Mutating a nanobody against ribosomal protein uL24

The surface this nanobody covers is a patch of strands and loops on large ribosomal subunit protein uL24 from Myxococcota. A valine, an isoleucine and a tryptophan lie there among acidic and basic side chains.

Target sequence: MMGQRLKKDDMVVVIAGRDKGAQGRVLKVMKDRERVLVEGINVVRRHTSPTPQNPEGGIIEKELPVHVSNVMIWDDSAETRTRVRYETDDEGQKTRVTVKGGKSLD

Starting nanobody: QVQLQESGGGLVQAGGSLRLSCAASGTSVSENASGWYRQAPGKEREFVATIIPGGRTRYADSVKGRFTISRDNAKNTVYLQMNSLKPEDTAVYYCAVLDLSRDFARYWGQGTQVTVSS

Modelled complex:
Amino acid sequence: MMGQRLKKDDMVVVIAGRDKGAQGRVLKVMKDRERVLVEGINVVRRHTSPTPQNPEGGIIEKELPVHVSNVMIWDDSAETRTRVRYETDDEGQKTRVTVKGGKSLD
Amino acid sequence: QVQLQESGGGLVQAGGSLRLSCAASGTSVSENASGWYRQAPGKEREFVATIIPGGRTRYADSVKGRFTISRDNAKNTVYLQMNSLKPEDTAVYYCAVLDLSRDFARYWGQGTQVTVSS
């Protein structure tokens, strides 16, 4: 069974697509859709039309979800991207550990 | 061998401007992600700005509207234009490159001091 690789507040780096090389913290994990929202990543500017509730309209910035396969954990101590492996503690709980740096993420 | 050399730091009065430069060798600023970070005494190094290969930029909230990151691909150089400087911007500024061809390894320059007097 695949563990949850990404969690809120993880630092990640984009490894594919138009934002390749960008870094940010995970804002939300959409586990059932295999997507994440990452601060500052996949940001669009959307012109909102005037409505009765907001007759002026406007321009807003919004992070759009990215597929989990397009990001990897960033290990600050190793200064590089890394995969995640799992260790089981004495209580049977899985914890995430970075492959490159051996850093516990939990 | 990747080397990053910052320049352009110094002492400036509040409200003034400085332009930092980061000359890179052994890595390409056009093909990699480049950025600026800063560290004030007694504080952790913090993100300031980044520019990725596609040209998209991102800034820390504290500098938005005042700082501009750019690059000159022909000179293999990244810049940070700092306007409307405040005493709170006083720090050592570091250039960094995330080299996508070297397994996303991050390289740092030695830093340049920026001091903003009130």
């Amino acid at each position: 069974m695949m563990g949850q690789r990404l969690k809120k507040d993880d630092m990640v780096v984009v490894i594919a697509g138009r934002d390749k090389g960008a870094q940010g913290r995970v804002l939300k994990v959409m586990k059932d859709r295999e997507r994440v929202l990452v601060e500052g990543i996949n940001v669009v500017r959307r012109h909102t039309s005037p409505t009765p509730q907001n007759p002026e309209g406007g321009i807003i910035e919004k992070e759009l979800p990215v597929h989990v396969s397009n990001v990897m954990i960033w290990d600050d101590s190793a200064e590089t991207r890394t995969r995640v492996r799992y260790e089981t503690d004495d209580e049977g709980q899985k914890t995430r550990v970075t492959v490159k740096g051996g850093k516990s993420l939990d | 061998q990747v080397q990053l050399q910052e320049s352009g730091g110094g002492l400036v009065q509040a409200g003034g401007s400085l332009r930092l430069s980061c000359a890179a060798s052994g890595t390409s600023v056009s093909e990699n992600a480049s950025g600026w970070y800063r560290q004030a005494p007694g504080k952790e190094r913090e993100f300031v700005a980044t520019i990725i290969p596609g040209g998209r930029t991102r800034y820390a909230d504290s500098v938005k509207g005042r700082f501009t990151i750019s690059r000159d691909n022909a000179k293999n150089t990244v810049y940070l234009q700092m306007n409307s400087l405040k005493p709170e911007d006083t720090a050592v500024y570091y250039c960094a490159v995330l080299d996508l061809s070297r397994d996303f390894a991050r390289y740092w320059g030695q830093g340049t001091q920026v001091t903003v007097s009130s």

All structures and binding effects here are computed, and only experiments could confirm them. Residues are numbered sequentially along each chain, without an antibody numbering scheme. Every variant is made from, and compared with, the working design, meaning the best nanobody so far.

At the start, the binder's A33 in CDR1 rests on target G21. In CDR2, I52, R56 and R58 lie around target R18, D19, A22, Q23 and G40. CDR3 brings L98, L100, D103, F104 and R106 onto an area that includes target V13, I15, W74, E79 and R81.

Q: What happens with R106K, which exchanges one positive side chain for another?

A: The variant ranks far worse, and we leave it. R106 lies against target W74, hydrogen-bonds to target Q23, and holds target E79 through a salt bridge and a backbone hydrogen bond. With lysine, the binder cannot be placed reliably. Charge alone seems insufficient, perhaps because lysine lacks arginine's flat, hydrogen-bonding guanidinium group.

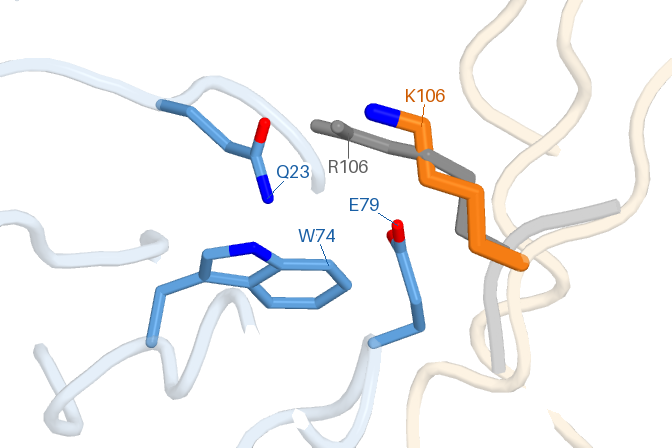
R106K laid onto the earlier pose, with the old side chain gray, the new one orange, and target Q23, W74 and E79 blue. Here and below, any dashes link polar atoms that lie close in one sampled model; the text goes by what most predictions agree on, which may be fewer bonds.

Q: How does L98S, a small polar residue in CDR3, fare?

A: It is predicted to be severely damaging. Leucine fits against target G21, Q23 and W74, whereas the serine variant finds no dependable binding position. Serine probably offers too little nonpolar surface beside the tryptophan.

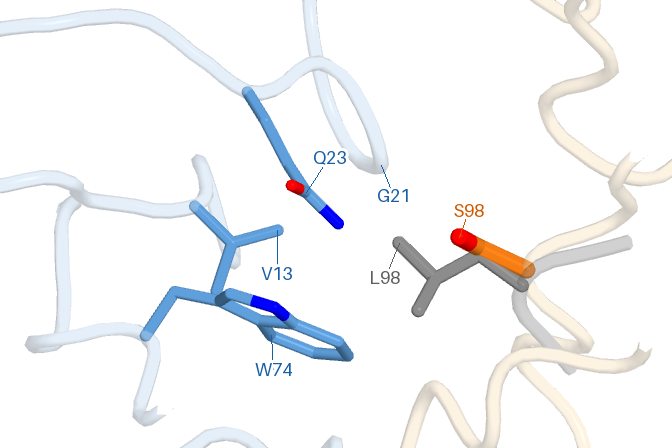
L98S beside target V13, G21, Q23 and W74.

Q: Suppose both positions become aromatic, as in L98F+R106F?

A: This is a much poorer predicted binder. The original residues share target W74, and with the rings in their place the complex becomes uncertain. Phenylalanine cannot form a salt bridge with target E79 and may crowd position 98, but we cannot separate these effects.

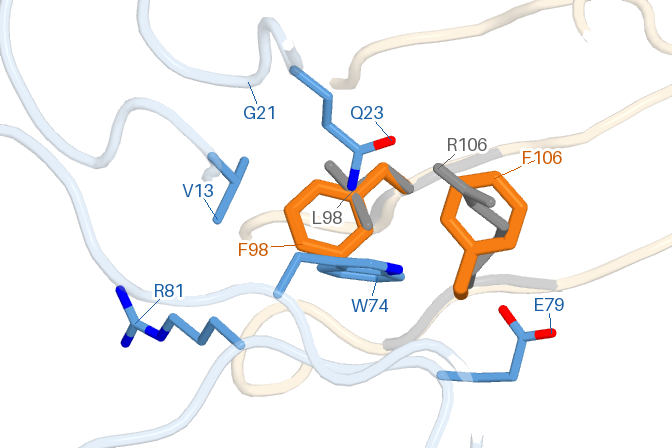
L98F+R106F overlaid on the earlier pose, near target Q23, W74 and E79.

Q: What does adding a hydroxyl in CDR1, with A33S, do?

A: It ranks worse, so the starting sequence remains the working design. Alanine's packing against target G21 gives way to a hydrogen bond with that glycine's backbone. A new hydrogen bond need not be a net gain, since the hydroxyl must give up water to make it.

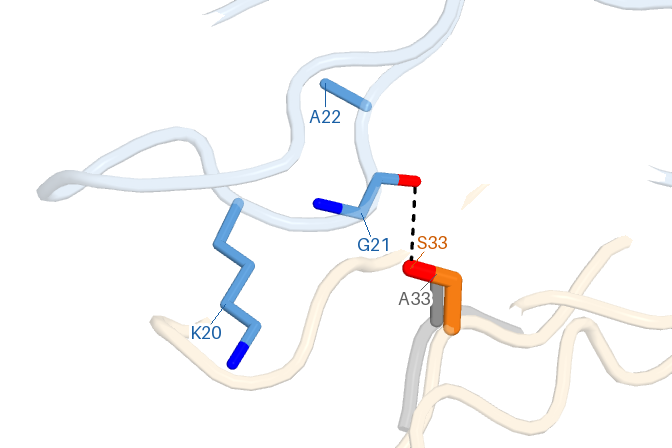
A33S next to target K20, G21 and A22.

Q: And A105R, which puts a long, charged side chain into CDR3?

A: It is a far better predicted binder and becomes the working design. Position 105 only grazes target E79 and T80, before and after, but the binder's R106 and framework W108 now pack against target E79. Arginine may help by settling the loop or by adding positive charge near that glutamate; its own contacts do not explain so large a gain.

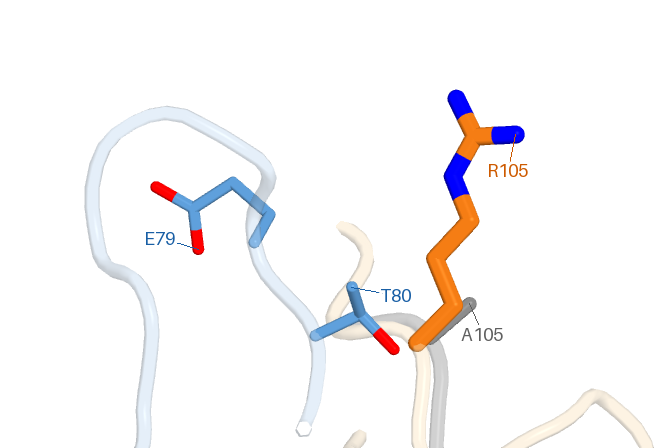
A105R with target E79 and T80.

Q: What comes of A33S+L98I on this new background?

A: The pair ranks better, and both mutations join A105R in the working design. S33 again bonds to the backbone of target G21, and I98 keeps leucine's contact with target Q23 and W74. The binder's R56 gains a hydrogen bond to the backbone of target G40 and no longer sits near the like charge of target R18. It is tempting to credit L98I, since A33S alone ranks worse, but the background has changed and L98I is not tested alone.

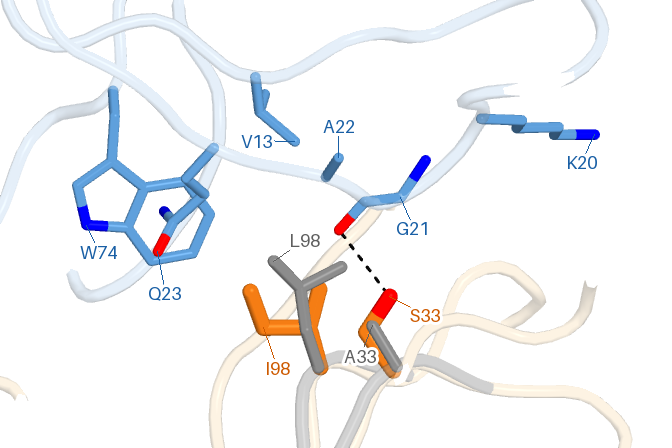
A33S+L98I among target G21, A22, Q23 and W74.

Q: What if F104L replaces a CDR3 ring with an aliphatic side chain?

A: The mutation is predicted to be damaging. F104 spans target V13, I15, K20 and R81, while leucine reaches only V13 and R81 of that group. New contacts elsewhere, including a hydrogen bond from binder Y37 to target Q23, do not compensate. The broad ring appears to cover this patch more fully.

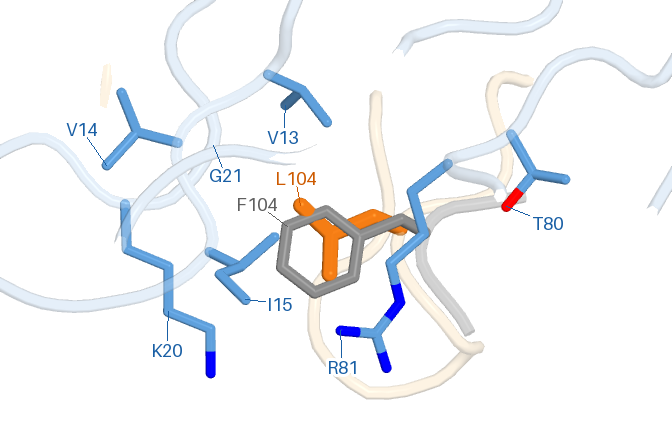
F104L facing target V13, I15, K20 and R81.

Q: Where does R58E+F104V land?

A: It ranks far worse. E58 gives up arginine's hydrogen bond to the backbone of target Q23. V104 gains backbone hydrogen bonds with target T80 and R81 but loses target I15 and K20, and the neighbouring D103 loses its salt bridges. Either mutation could contribute to the drop.

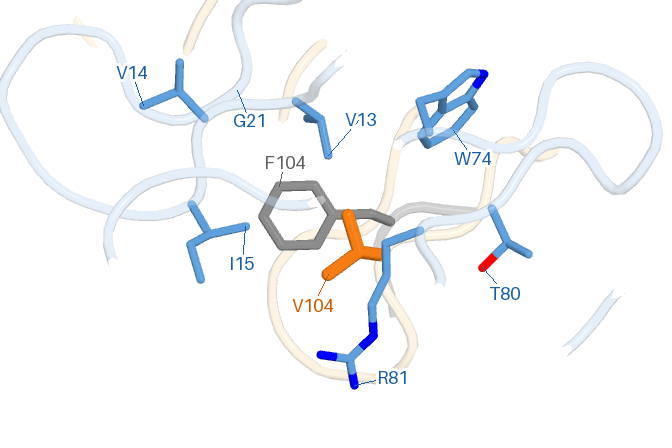
F104V with target V13, I15, T80 and R81.

Q: How about R56P+L100Y, changing CDR2 and CDR3 together?

A: The result is a much poorer predicted binder, and it sits differently on the target. P56 abandons target D19 and G40 and merely brushes target R25. Y100 meets target L27, where leucine covers target K20 and G21, and the binder's F104 slips off target V13. Proline's rigidity, tyrosine's bulk or both may drive the shift.

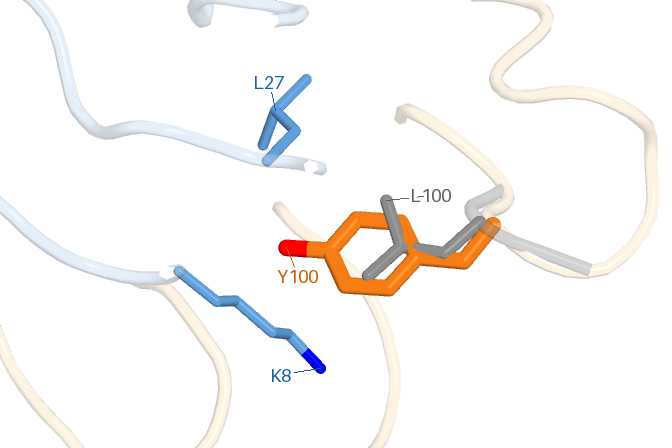
L100Y near target K8 and L27, with the old binder laid onto the new pose.

Q: What do we get from F104N+R106H?

A: The combination is predicted to be highly damaging, and no trustworthy complex emerges. In the working design, F104 covers the patch around target V13, while R106 lies on target W74 and forms salt bridges with target D76 and E79. A small amide and a mostly neutral histidine are plausibly poor substitutes, though their shares are unknown.

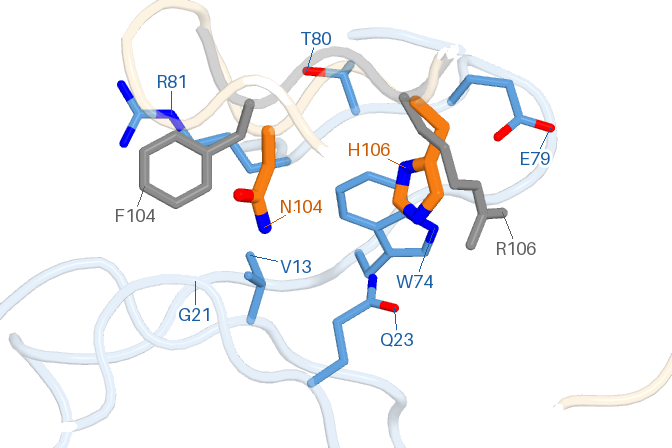
F104N+R106H on the earlier pose, with target V13, W74, E79 and R81.

Q: Does moving a methyl branch in CDR2, with I52L, matter?

A: It is predicted to be tolerated, with no clear gain, so I52 stays. Both isomers rest against target D19 and A22, which suggests that either shape fits. Nearby contacts rearrange: binder Y37 bonds to target Q23, while binder R56 leaves target G40 and approaches target R18.

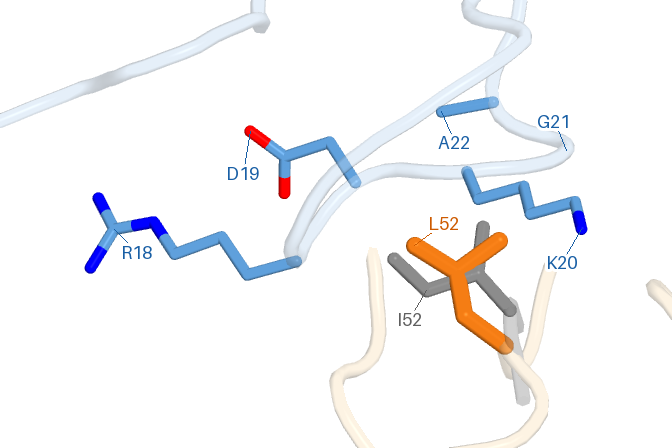
I52L alongside target R18, D19 and A22.

Q: What is the effect of R58K+F104R?

A: This variant ranks far worse. R58's bond to the backbone of target Q23 and F104's packing have no counterparts we can inspect, because the binder's placement is unreliable. One likely difficulty is a new positive charge near target K20 and R81, although the pair alone cannot establish that.

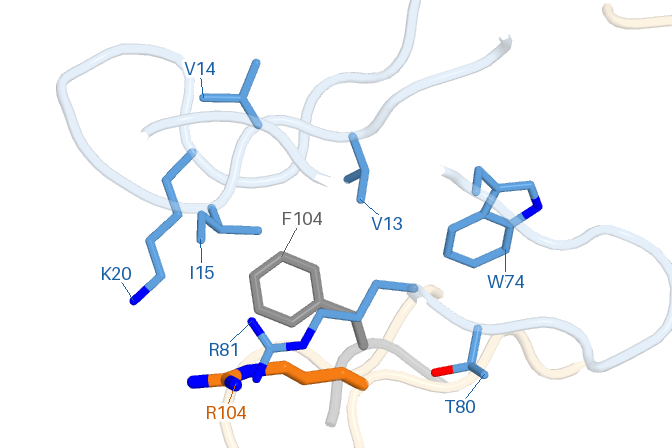
F104R superimposed on the earlier pose, near target V13, I15, K20 and R81.

Q: Suppose position 105 turns hydrophobic, with R105L?

A: That gives a poorer predicted binder, and R105 is kept. Leucine actually packs against target E79, which arginine hardly reaches. Since arginine outranks both alanine and leucine here, attraction to the nearby acid may matter more than direct touch.

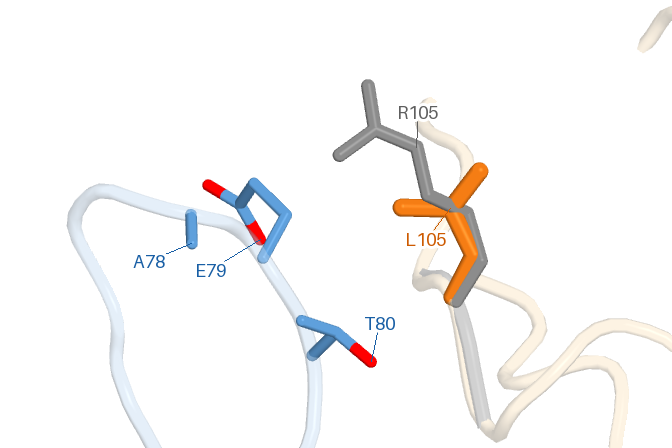
R105L beside target A78, E79 and T80.

Q: How does the beta-branched side chain of F104I compare with the ring?

A: It ranks worse. Isoleucine retains target V13, I15 and R81 and adds a backbone hydrogen bond to target T80, but it misses target K20. Leucine misses that lysine too, supporting the idea that the ring's reach matters as well as its hydrophobicity.

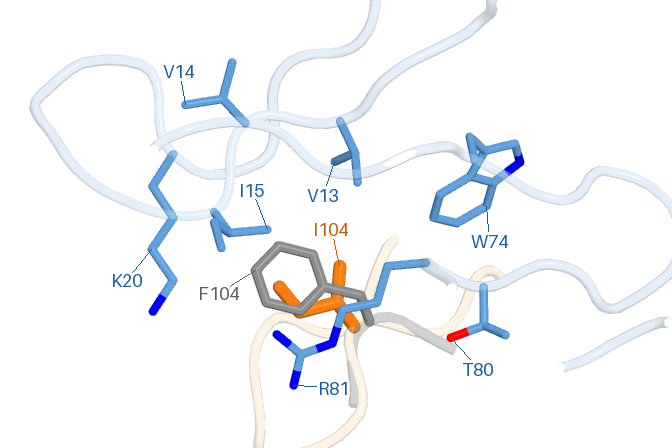
F104I among target V13, I15, K20, T80 and R81.

Q: What if R56G removes a CDR2 side chain altogether?

A: The variant ranks about the same, and the working design keeps R56. The salt bridge to target D19 and the hydrogen bond to target G40 disappear, and glycine makes no lasting contact. These interactions apparently add little, as is common where water competes for polar groups.

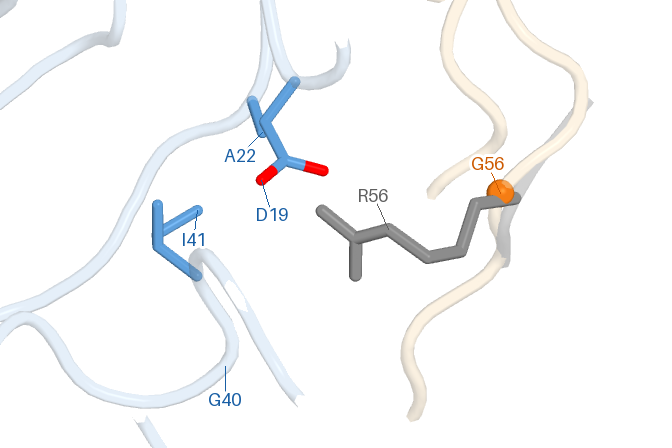
R56G with target D19, A22, G40 and I41.

Q: And R58S, further along the same loop?

A: This too is predicted to be tolerated, though it is not adopted. Arginine's hydrogen bond to the backbone of target Q23 goes, and serine forms nothing persistent instead. Loss of that bond is therefore unlikely to explain the earlier paired variants involving position 58.

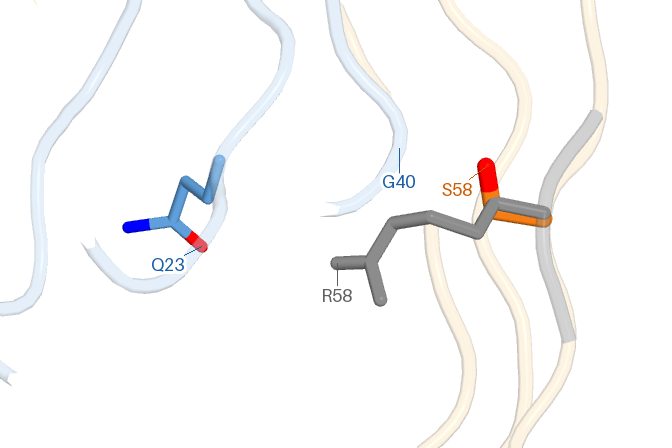
R58S near target Q23 and G40.

Q: What happens when adjacent CDR3 residues change, in D103L+F104I?

A: We get a far poorer predicted binder. L103 makes backbone hydrogen bonds to target T80 and R81 but cannot keep aspartate's salt bridges to target R81 and K100. I104 touches target I15 and R81 while losing target V13 and K20. F104I alone costs less, so the extra damage points to D103L, probably through its lost charge.

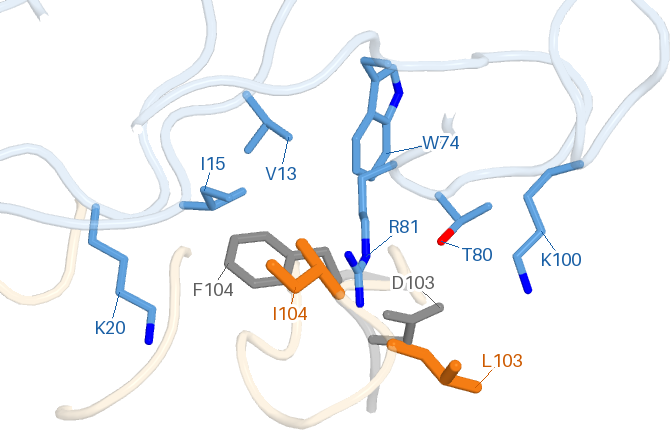
D103L+F104I with target I15, T80, R81 and K100.

Q: What does F104R do by itself?

A: It ranks far worse. Phenylalanine's fit over target V13, I15, K20 and R81 gives way to an undetermined binding position. Arginine seems ill suited to a nonpolar patch edged with positive charges, and this mutation could account for the R58K+F104R result unaided.

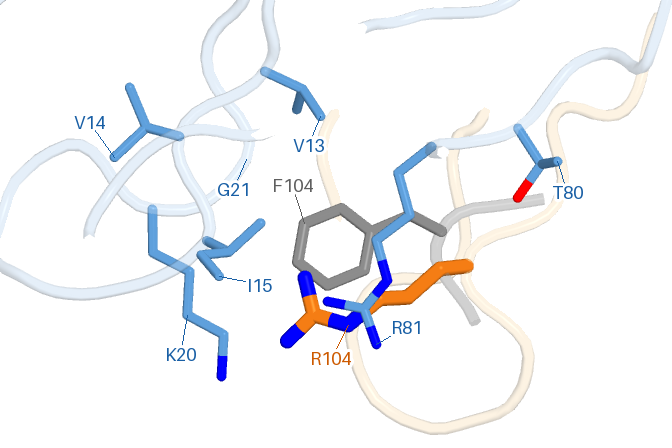
F104R placed on the earlier pose, beside target V13, I15, K20 and R81.

Q: How does F104E+R106M, an acid and a neutral chain, perform?

A: It is predicted to be severely damaging, with no convincing arrangement of the two proteins. Glutamate brings charge to where the ring covers target V13 and I15, and methionine cannot reproduce arginine's salt bridges to target D76 and E79. Both are plausible causes.

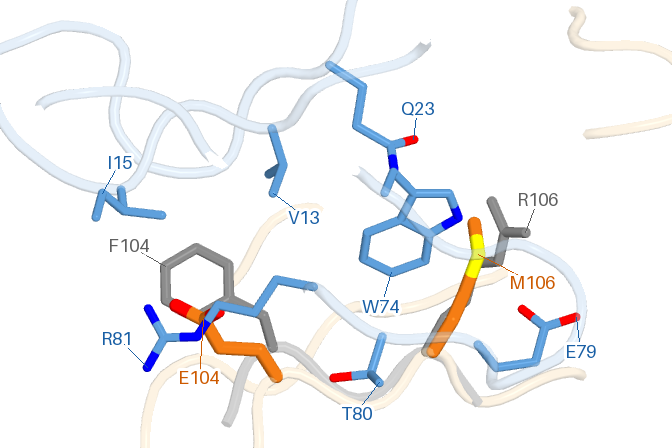
F104E+R106M overlaid on the earlier pose, with target V13, I15, W74 and E79.

The best design overall is A33S+L98I+A105R. It is a far better predicted binder than the start, and its interface is modelled with confidence.

Final nanobody: QVQLQESGGGLVQAGGSLRLSCAASGTSVSENSSGWYRQAPGKEREFVATIIPGGRTRYADSVKGRFTISRDNAKNTVYLQMNSLKPEDTAVYYCAVIDLSRDFRRYWGQGTQVTVSS

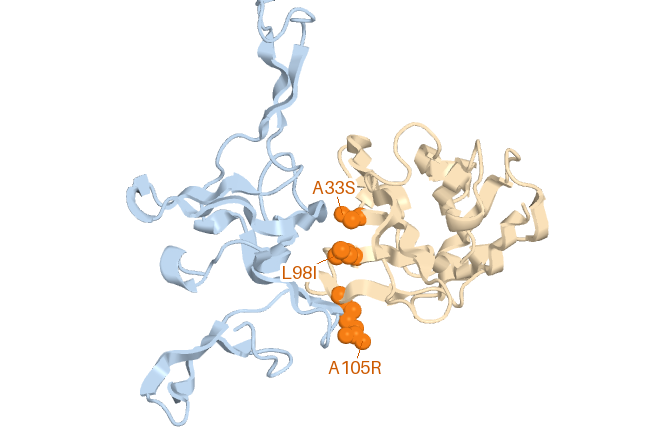
The whole final complex, with the target pale blue, the binder pale orange, and the side chains changed by A33S+L98I+A105R as orange spheres.

What, then, does this target want? The predictions favor an interface carried by CDR3. At binder position 104 they favor phenylalanine, spread across target V13, I15, K20 and R81. At 106 they favor arginine, lying on target W74 and pairing with target D76 and E79, and at 103 aspartate, facing target R81 and K100. Position 98 suits a branched hydrophobic residue against target Q23 and W74, with isoleucine accompanied by S33 the best combination seen. Arginine is preferred at 105 despite little direct contact, and it comes with closer packing of R106 and W108 on target E79.

CDR2 is more forgiving: leucine at 52, glycine at 56 and serine at 58 are each predicted to be tolerated. The predictions argue against serine at 98, lysine at 106, leucine at 103 or 105, and aliphatic or positively charged replacements for the ring at 104.